A site that mixes greasy side chains with charged ones asks a binder to cover nonpolar surface without stranding a charge away from water. The target here, a polymerase nucleotidyl transferase domain-containing protein from Synechocystis, posed this problem to a nanobody. Every structure and every effect on binding was computed rather than measured.

Target sequence: MATSNLFSQFTLADTLTKLRADLEKRYGDRLAKVILFGSQARGEAESTSDVDILVVLKGKVDPVAEINANSNWLSDFCLETEQLVNCLYLSDTDFAHEDTALLKNIRREGILL

Starting nanobody: QVQLVETGGGLVQPGGSLRLSCAASGFNFSIRRMGWARQVPGKGLEWVSYIYFTGSAKYQDSVKGRFTISRDNAKSTVYLQMNSLKPEDTAVYYCATSTRVDDGPDFMDSWGQGTQVTVSS

The predicted pose of the binder on its target:
Amino acid sequence: MATSNLFSQFTLADTLTKLRADLEKRYGDRLAKVILFGSQARGEAESTSDVDILVVLKGKVDPVAEINANSNWLSDFCLETEQLVNCLYLSDTDFAHEDTALLKNIRREGILL
Amino acid sequence: QVQLVETGGGLVQPGGSLRLSCAASGFNFSIRRMGWARQVPGKGLEWVSYIYFTGSAKYQDSVKGRFTISRDNAKSTVYLQMNSLKPEDTAVYYCATSTRVDDGPDFMDSWGQGTQVTVSS
């Protein structure tokens, strides 16, 4: 009987707890901030909404290289949790100084995890 | 909108214990940092303790080992267990949360109305 999935779905809090722990393992002291943004942070999420995450790292960050380095791990994470999680990566310097519309919204509406 | 309601304050003798509760509503409690601050008579507001959504907690040195912060996400409630109370713990205790991406107790920006704790013989 394949009913276990009906009773063991990950909540947003469970997903974010696992995500935070996995990122701490991957980055250690380099991990500066993990920020939830987008519809989940605004409280406007539907049941199928993506989970949007900004990962802020100390030191130099190449966002494309970081996405590629994490692609297999994130794919496995999404399969395990059954959640659609998107991660963006940025240096703490760029987070502090860049003034794009996206970063302004994240600073205003994001939830530090 | 954020609502935070503290209960559990009162008069207690030195060495006694109290448990404060803070009922929260109007936001996603289960992923938000929560905390306690206090207004000591004749002094400014000072942080006491805060707790991340994971249950990881931080304490001011003067209360470490005596106070324990905890949370129950199912009840949207944060607690402060205060043991071995001293006269200098006398204060109005406020429940707080943060809507900011900045870490640390200085960035708590939403507050309850407070509950009085008086430690006196």

Numbering ran sequentially along each chain, not by an antibody scheme. Initially, the binder's CDR1 lay against target Ala13, Leu16, Ile111 and Leu112, CDR2 against Leu16, Thr17 and Leu113, and CDR3 against Lys33, Ile35, Phe95, Gly110 and Leu112. Each variant was built by substitution in the best binder so far, the incumbent, and compared with it.

## V101N

Binder Val101, in CDR3, packed against target Ile35, Phe95 and Gly110 and made a backbone hydrogen bond to Lys33. V101N produced a large predicted loss, and no reliable pose emerged. The amide probably found too little in this nonpolar pocket to replace its bonds with water.

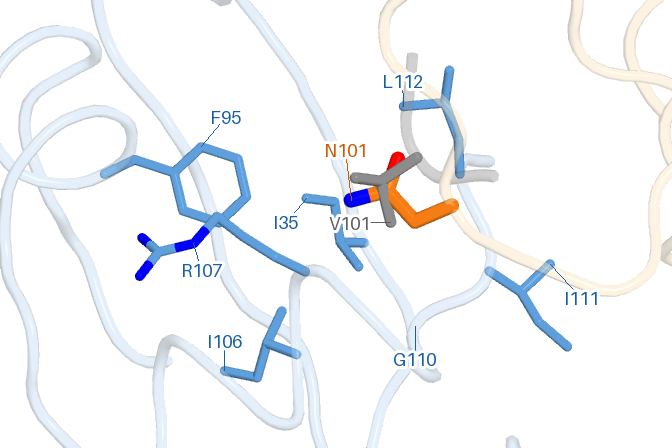
V101N beside target Ile35, Phe95 and Gly110, with the old side chain gray, the new one orange and target residues blue. Only one of the repeated predictions is pictured each time, with dashes for its possible hydrogen bonds; some don't hold up in repeat predictions, and the text doesn't count them.

## I31L/V101M

I31L changed a CDR1 residue resting on target Ala13, Leu16 and Ile111, while V101M returned to the Phe95 pocket. The pair underperformed badly in silico and could not be placed confidently. Both remained hydrophobic but lost β-branching, suggesting that shape mattered at one position or both.

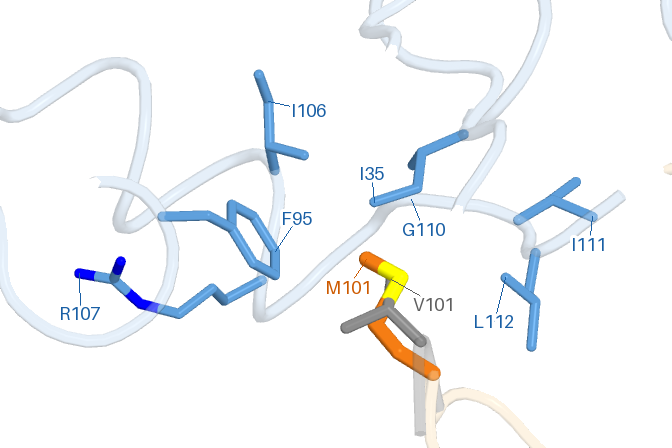
V101M near target Ile35, Phe95 and Gly110.

## F53I/T54E/D102E

In CDR2, Phe53 covered target Leu16, Thr17 and Leu113, and Thr54 grazed Thr17; in CDR3, Asp102 brushed target Lys33 and Leu112. F53I/T54E/D102E gave a large predicted gain and became the incumbent.

Ile53 kept the ring's partners and added target Arg20. Glu54 packed against target Thr17, Arg20 and Ala21 and formed a salt bridge with Arg20, despite the like charge of nearby Glu24. Glu102 remained marginal. Binder Tyr52 also gained Arg20, while Asp103 left target Leu112 to pair with Lys33. Enclosing Arg20 plausibly helped, although no substitution could be credited alone.

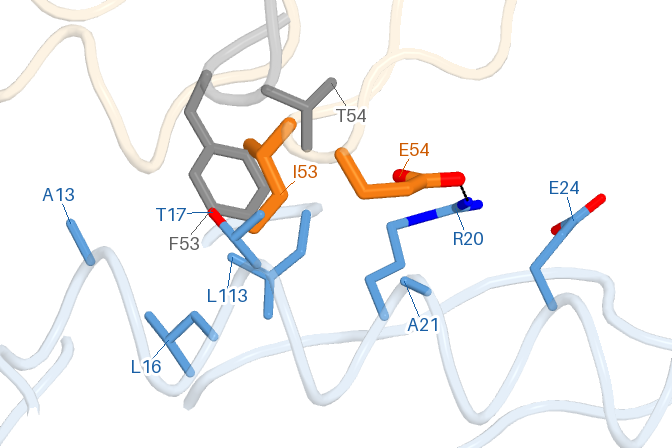
F53I and T54E with target Leu16, Thr17, Arg20, Ala21 and Leu113.

## R33G/Y52F/D103E

Binder Arg33 lay against target Leu112, Tyr52 leaned on target Arg20, and Asp103 paired with target Lys33. R33G/Y52F/D103E was computed to be strongly unfavorable. None of the three positions held a stable contact, so even the two conservative substitutions failed to preserve their interactions in this combination.

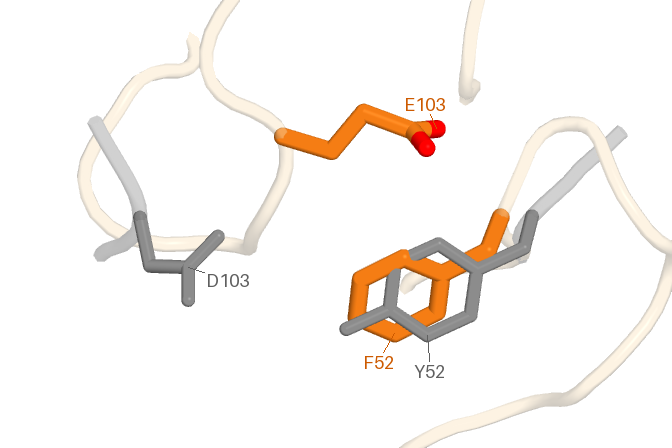
Y52F and D103E, with the old binder overlaid on the new pose and no target residue close enough to draw.

## I53E

Binder Ile53 sat among target Leu16, Thr17, Arg20 and Leu113. I53E was a far poorer predicted binder, without a dependable pose. Burying a carboxylate between two leucines probably cost more than the neighboring arginine could repay.

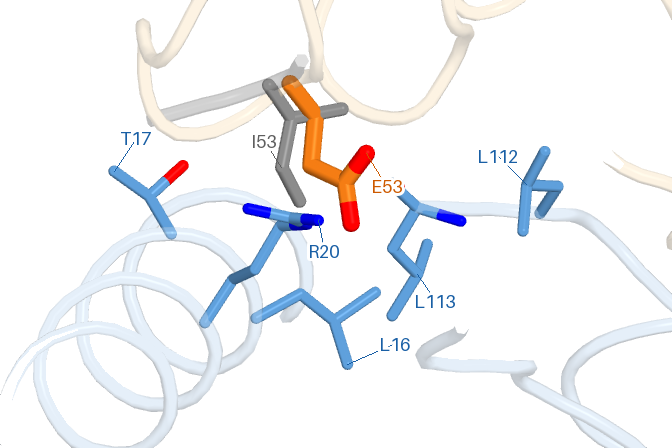
I53E, overlaid on the earlier design's pose, near target Leu16, Arg20 and Leu113.

## Y52M/E54R/S56G

Three CDR2 residues engaged target Arg20: Tyr52 by packing, Glu54 by a salt bridge and Ser56 by a hydrogen bond. A large predicted loss followed Y52M/E54R/S56G, and the pose became uncertain. Removing a ring and a hydroxyl while setting arginine against arginine may have dismantled this cluster.

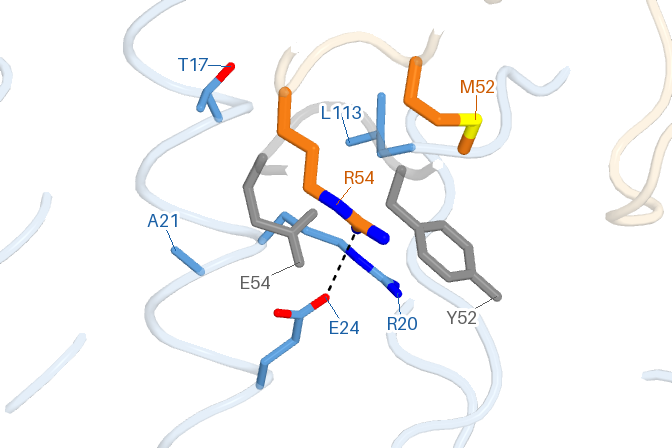
E54R and Y52M near target Arg20, Ala21 and Glu24.

## Y52S/I53F/E54D

Binder Tyr52, Ile53 and Glu54 all packed against target Arg20. Y52S/I53F/E54D underperformed by a wide margin in silico. Ser52 made no lasting contact, Phe53 held only target Leu16, Thr17 and Leu113, and Asp54 merely grazed Thr17. Binder Asp103 also traded its salt bridge for target Leu112. Releasing Arg20 at all three positions was a likely cause.

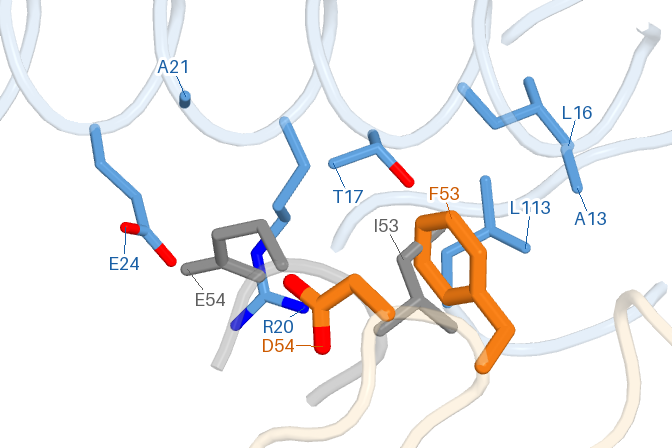
I53F and E54D beside target Leu16, Thr17, Arg20 and Leu113.

## S30M/Y52V/T99I

Binder Ser30 skimmed target Ala13 and Thr17, Tyr52 rested on Arg20, and Thr99 skimmed Gly110. S30M/Y52V/T99I was computed to be highly unfavorable and yielded no trustworthy pose. Either losing the ring or crowding the rim with larger nonpolar groups could have been responsible.

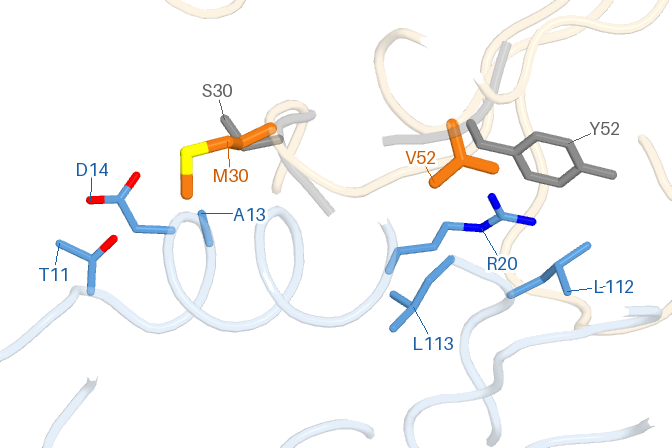
S30M and Y52V, overlaid on the earlier design's pose, near target Ala13, Arg20 and Leu113.

## I31V/I53Q/E54Q

Binder Ile31 contacted target Ala13 and Leu16, while Ile53 and Glu54 lay further along that helix, around Arg20. I31V/I53Q/E54Q made a much poorer predicted binder whose placement was unresolved. An amide at position 53 may have been penalized as glutamate was, though the other substitutions were not separated from it.

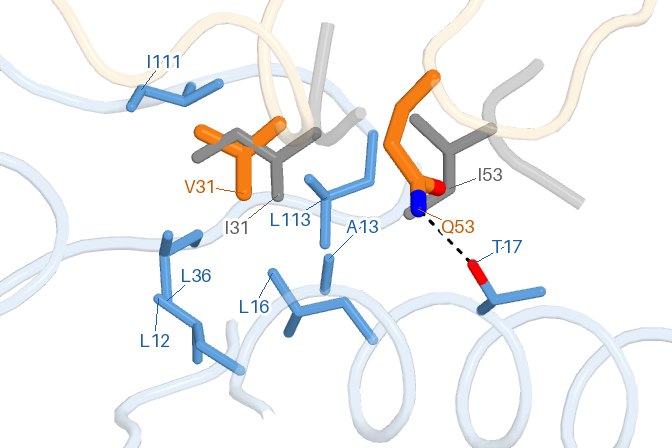
I31V and I53Q near target Ala13, Leu16, Ile111 and Leu113.

## E54Y/S56D/V101Y

Binder Glu54 and Ser56 bonded to target Arg20, and Val101 nestled against Ile35, Phe95, Arg107 and Gly110. With E54Y/S56D/V101Y, the predicted loss was large. Tyr54 hydrogen-bonded to Arg20 and reached target Leu113, but binder Tyr52 and Ile53 both lost Arg20, and Asp56 made no firm contact. Tyr101 gave up target Gly110 and the backbone bond to Lys33. The rings may have been too bulky to seat the loops.

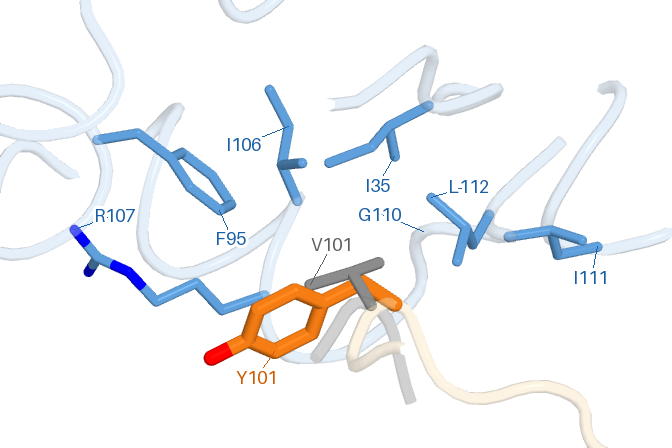
V101Y with target Ile35, Phe95, Arg107 and Gly110.

## Y52N/S56R/D103E

Binder Tyr52 and Ser56 flanked target Arg20, and Asp103 paired with Lys33. Y52N/S56R/D103E underperformed markedly in silico. Asn52 and Glu103 kept only glancing contacts. Arg56 formed a salt bridge with target Glu24 but approached the positive Arg20, so the new ion pair apparently could not offset repulsion and lost interactions.

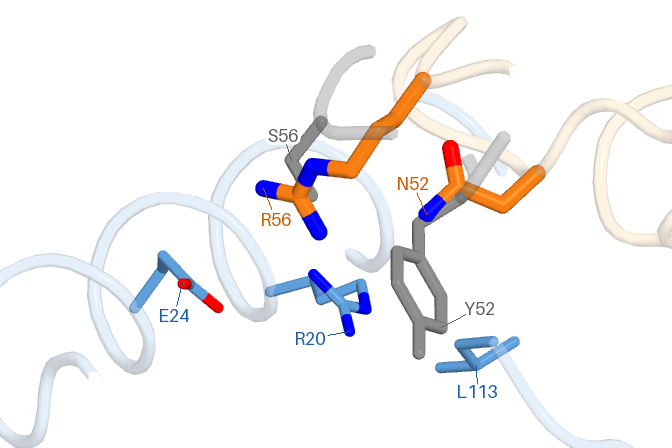
S56R and Y52N beside target Arg20, Glu24 and Leu113.

## P105E

Pro105, in CDR3, had no persistent contact with the target. P105E gave a predicted gain and was carried forward. Glu105 made no stable contact either, but backbone-to-backbone hydrogen bonds appeared from binder Arg33 to target Leu112 and from binder Val101 to target Arg107. Binder Asp103 settled on target Ala96, and both it and Val101 lost their bonds to Lys33. Removing proline's constraint may have let the loop reseat.

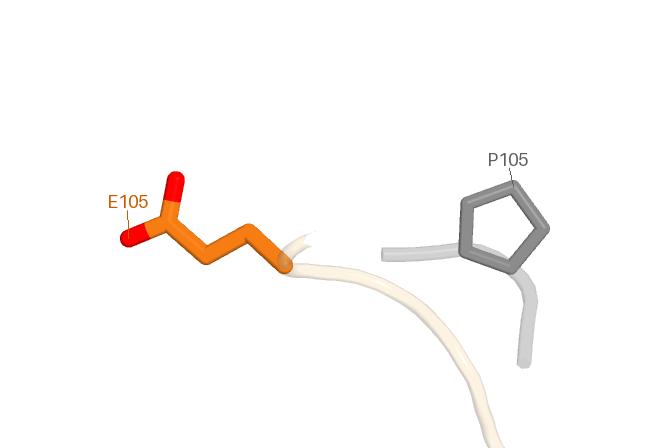
P105E, with the old binder overlaid on the new pose and no target residue within drawing range.

## S98T

Binder Ser98, early in CDR3, only brushed target Leu112. S98T was computed to be unfavorable. Thr98 remained peripheral, but binder Arg33 exchanged its backbone pairing with Leu112 for a hydrogen bond to the backbone of target Leu113. The added methyl may have disturbed that alignment.

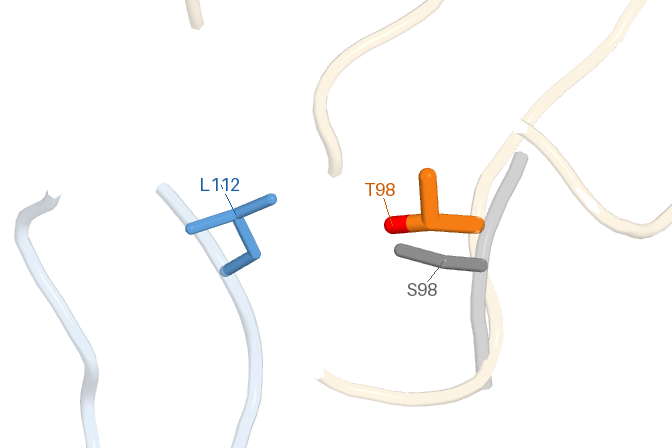
S98T next to target Leu112.

## R100E

Binder Arg100 lightly touched target Arg107, Arg108 and Gly110. R100E left predicted binding essentially unchanged, and the incumbent stood. Glu100 only skimmed the two arginines, probably too loosely for charge reversal to matter.

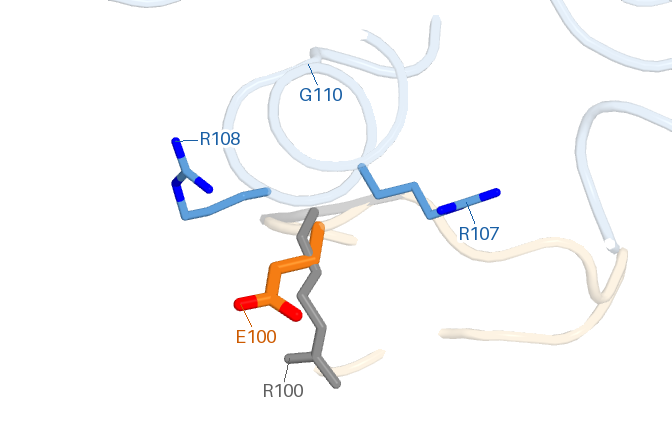
R100E near target Arg107, Arg108 and Gly110.

## S98N/V101I

Binder Ser98 bordered target Leu112, while Val101 occupied the Ile35, Phe95 and Gly110 pocket. S98N/V101I outperformed the incumbent in silico and replaced it. Asn98 stayed marginal, whereas Ile101 retained valine's contacts, including the backbone bond to target Arg107, and added Lys33 and Leu112. Binder Tyr52 also reached target Leu113, and Glu105 formed a salt bridge with target Lys58. One extra carbon on a β-branched side chain plausibly filled the pocket better, although V101I was not tested alone.

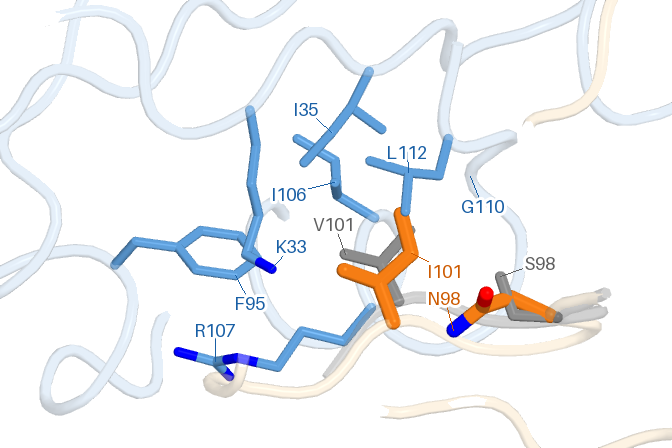
V101I and S98N among target Lys33, Ile35, Phe95 and Leu112.

## I53F/E54D

Binder Ile53 and Glu54 still clasped target Thr17 and Arg20. I53F/E54D, this time with Tyr52 retained, brought a large predicted loss. Neither new residue engaged Arg20, and binder Arg33 lost its backbone bond to target Leu112. The ring may have displaced the loop, or aspartate may have been poorly positioned; keeping the negative charge did not suffice.

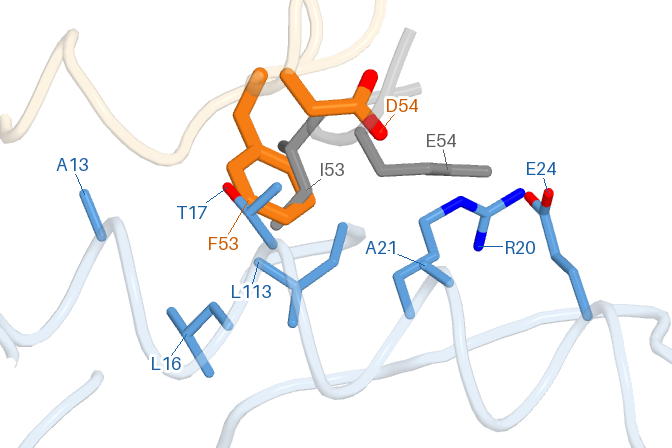
I53F and E54D with target Thr17, Arg20, Ala21 and Leu113.

## I101W/G104D

Binder Ile101 filled the pocket by target Ile35 and Phe95, and Gly104 grazed Lys33. I101W/G104D was a far poorer predicted binder. Trp101 touched target Lys33, Phe95 and Arg107 but lost Ile35, Gly110, Leu112 and the backbone bond. Asp104 found no partner, and the salt bridge to target Lys58 disappeared. The indole was probably oversized, though replacing glycine could also have strained the loop.

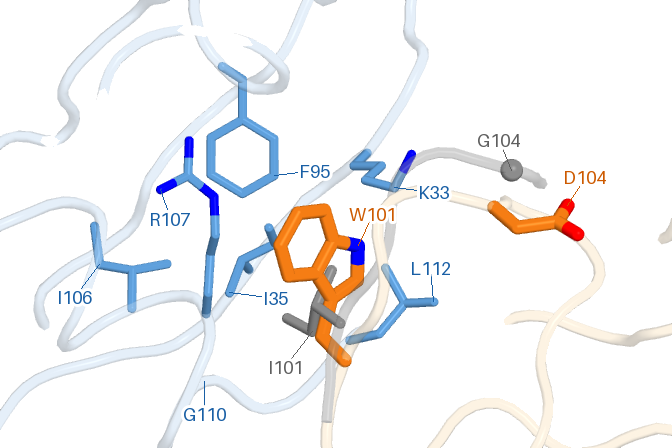
I101W and G104D near target Lys33, Ile35, Phe95 and Arg107.

## E54N

Binder Glu54 packed against target Thr17, Arg20 and Ala21, attracted by Arg20 but close to the acidic Glu24. E54N was computed to be roughly neutral and was not adopted. Asn54 kept its packing on Arg20 and Ala21 and, like binder Ser56, hydrogen-bonded to Glu24. Those bonds and relief from repulsion probably balanced the missing salt bridge.

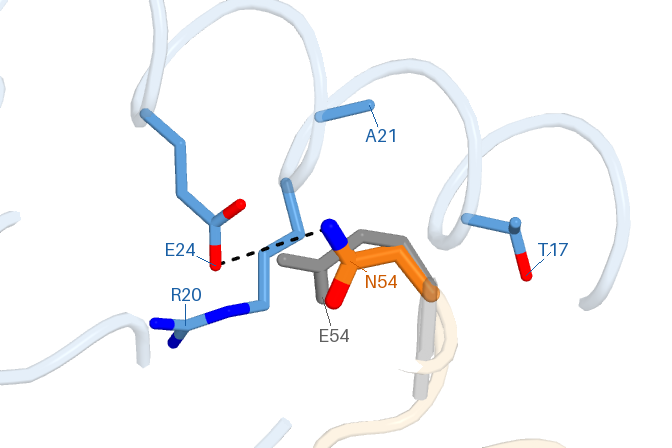
E54N beside target Thr17, Arg20, Ala21 and Glu24.

## What the predictions favored

The best design carried F53I/T54E/S98N/V101I/D102E/P105E. It had a confidently modelled interface and far outperformed the starting nanobody in silico.

Final nanobody: QVQLVETGGGLVQPGGSLRLSCAASGFNFSIRRMGWARQVPGKGLEWVSYIYIEGSAKYQDSVKGRFTISRDNAKSTVYLQMNSLKPEDTAVYYCATNTRIEDGEDFMDSWGQGTQVTVSS

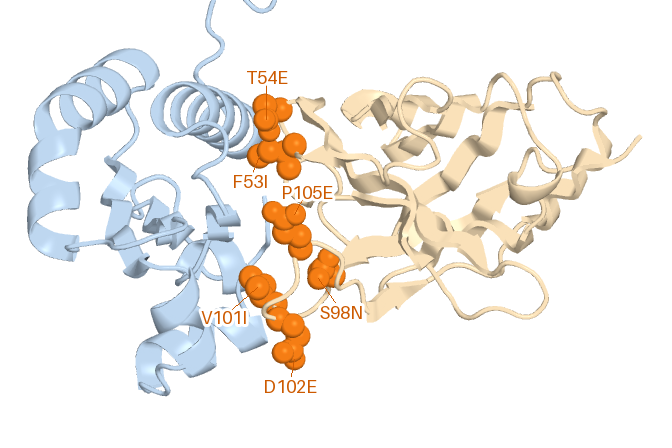
The whole final complex, with the target pale blue, the binder pale orange and side chains differing from the start as orange spheres.

The predictions favored compact, β-branched hydrophobic anchors: binder Ile53 between target Leu16 and Leu113, and Ile101 against target Ile35 and Phe95. Binder Ile31, Arg32 and Arg33 covered adjoining nonpolar surface. Around target Arg20, the preferred arrangement was tyrosine at binder position 52 and glutamate or asparagine at 54, where a salt bridge was optional. Glutamate was favored over proline at 105, apparently by allowing backbone bonds to target Arg107 and Leu112.

The predictions argued against polar residues at 53 or 101 and threonine at 98. Less certainly, since these came in combinations, they disfavored aromatic rings at either anchor, replacement of Tyr52, and added positive charge beside target Arg20.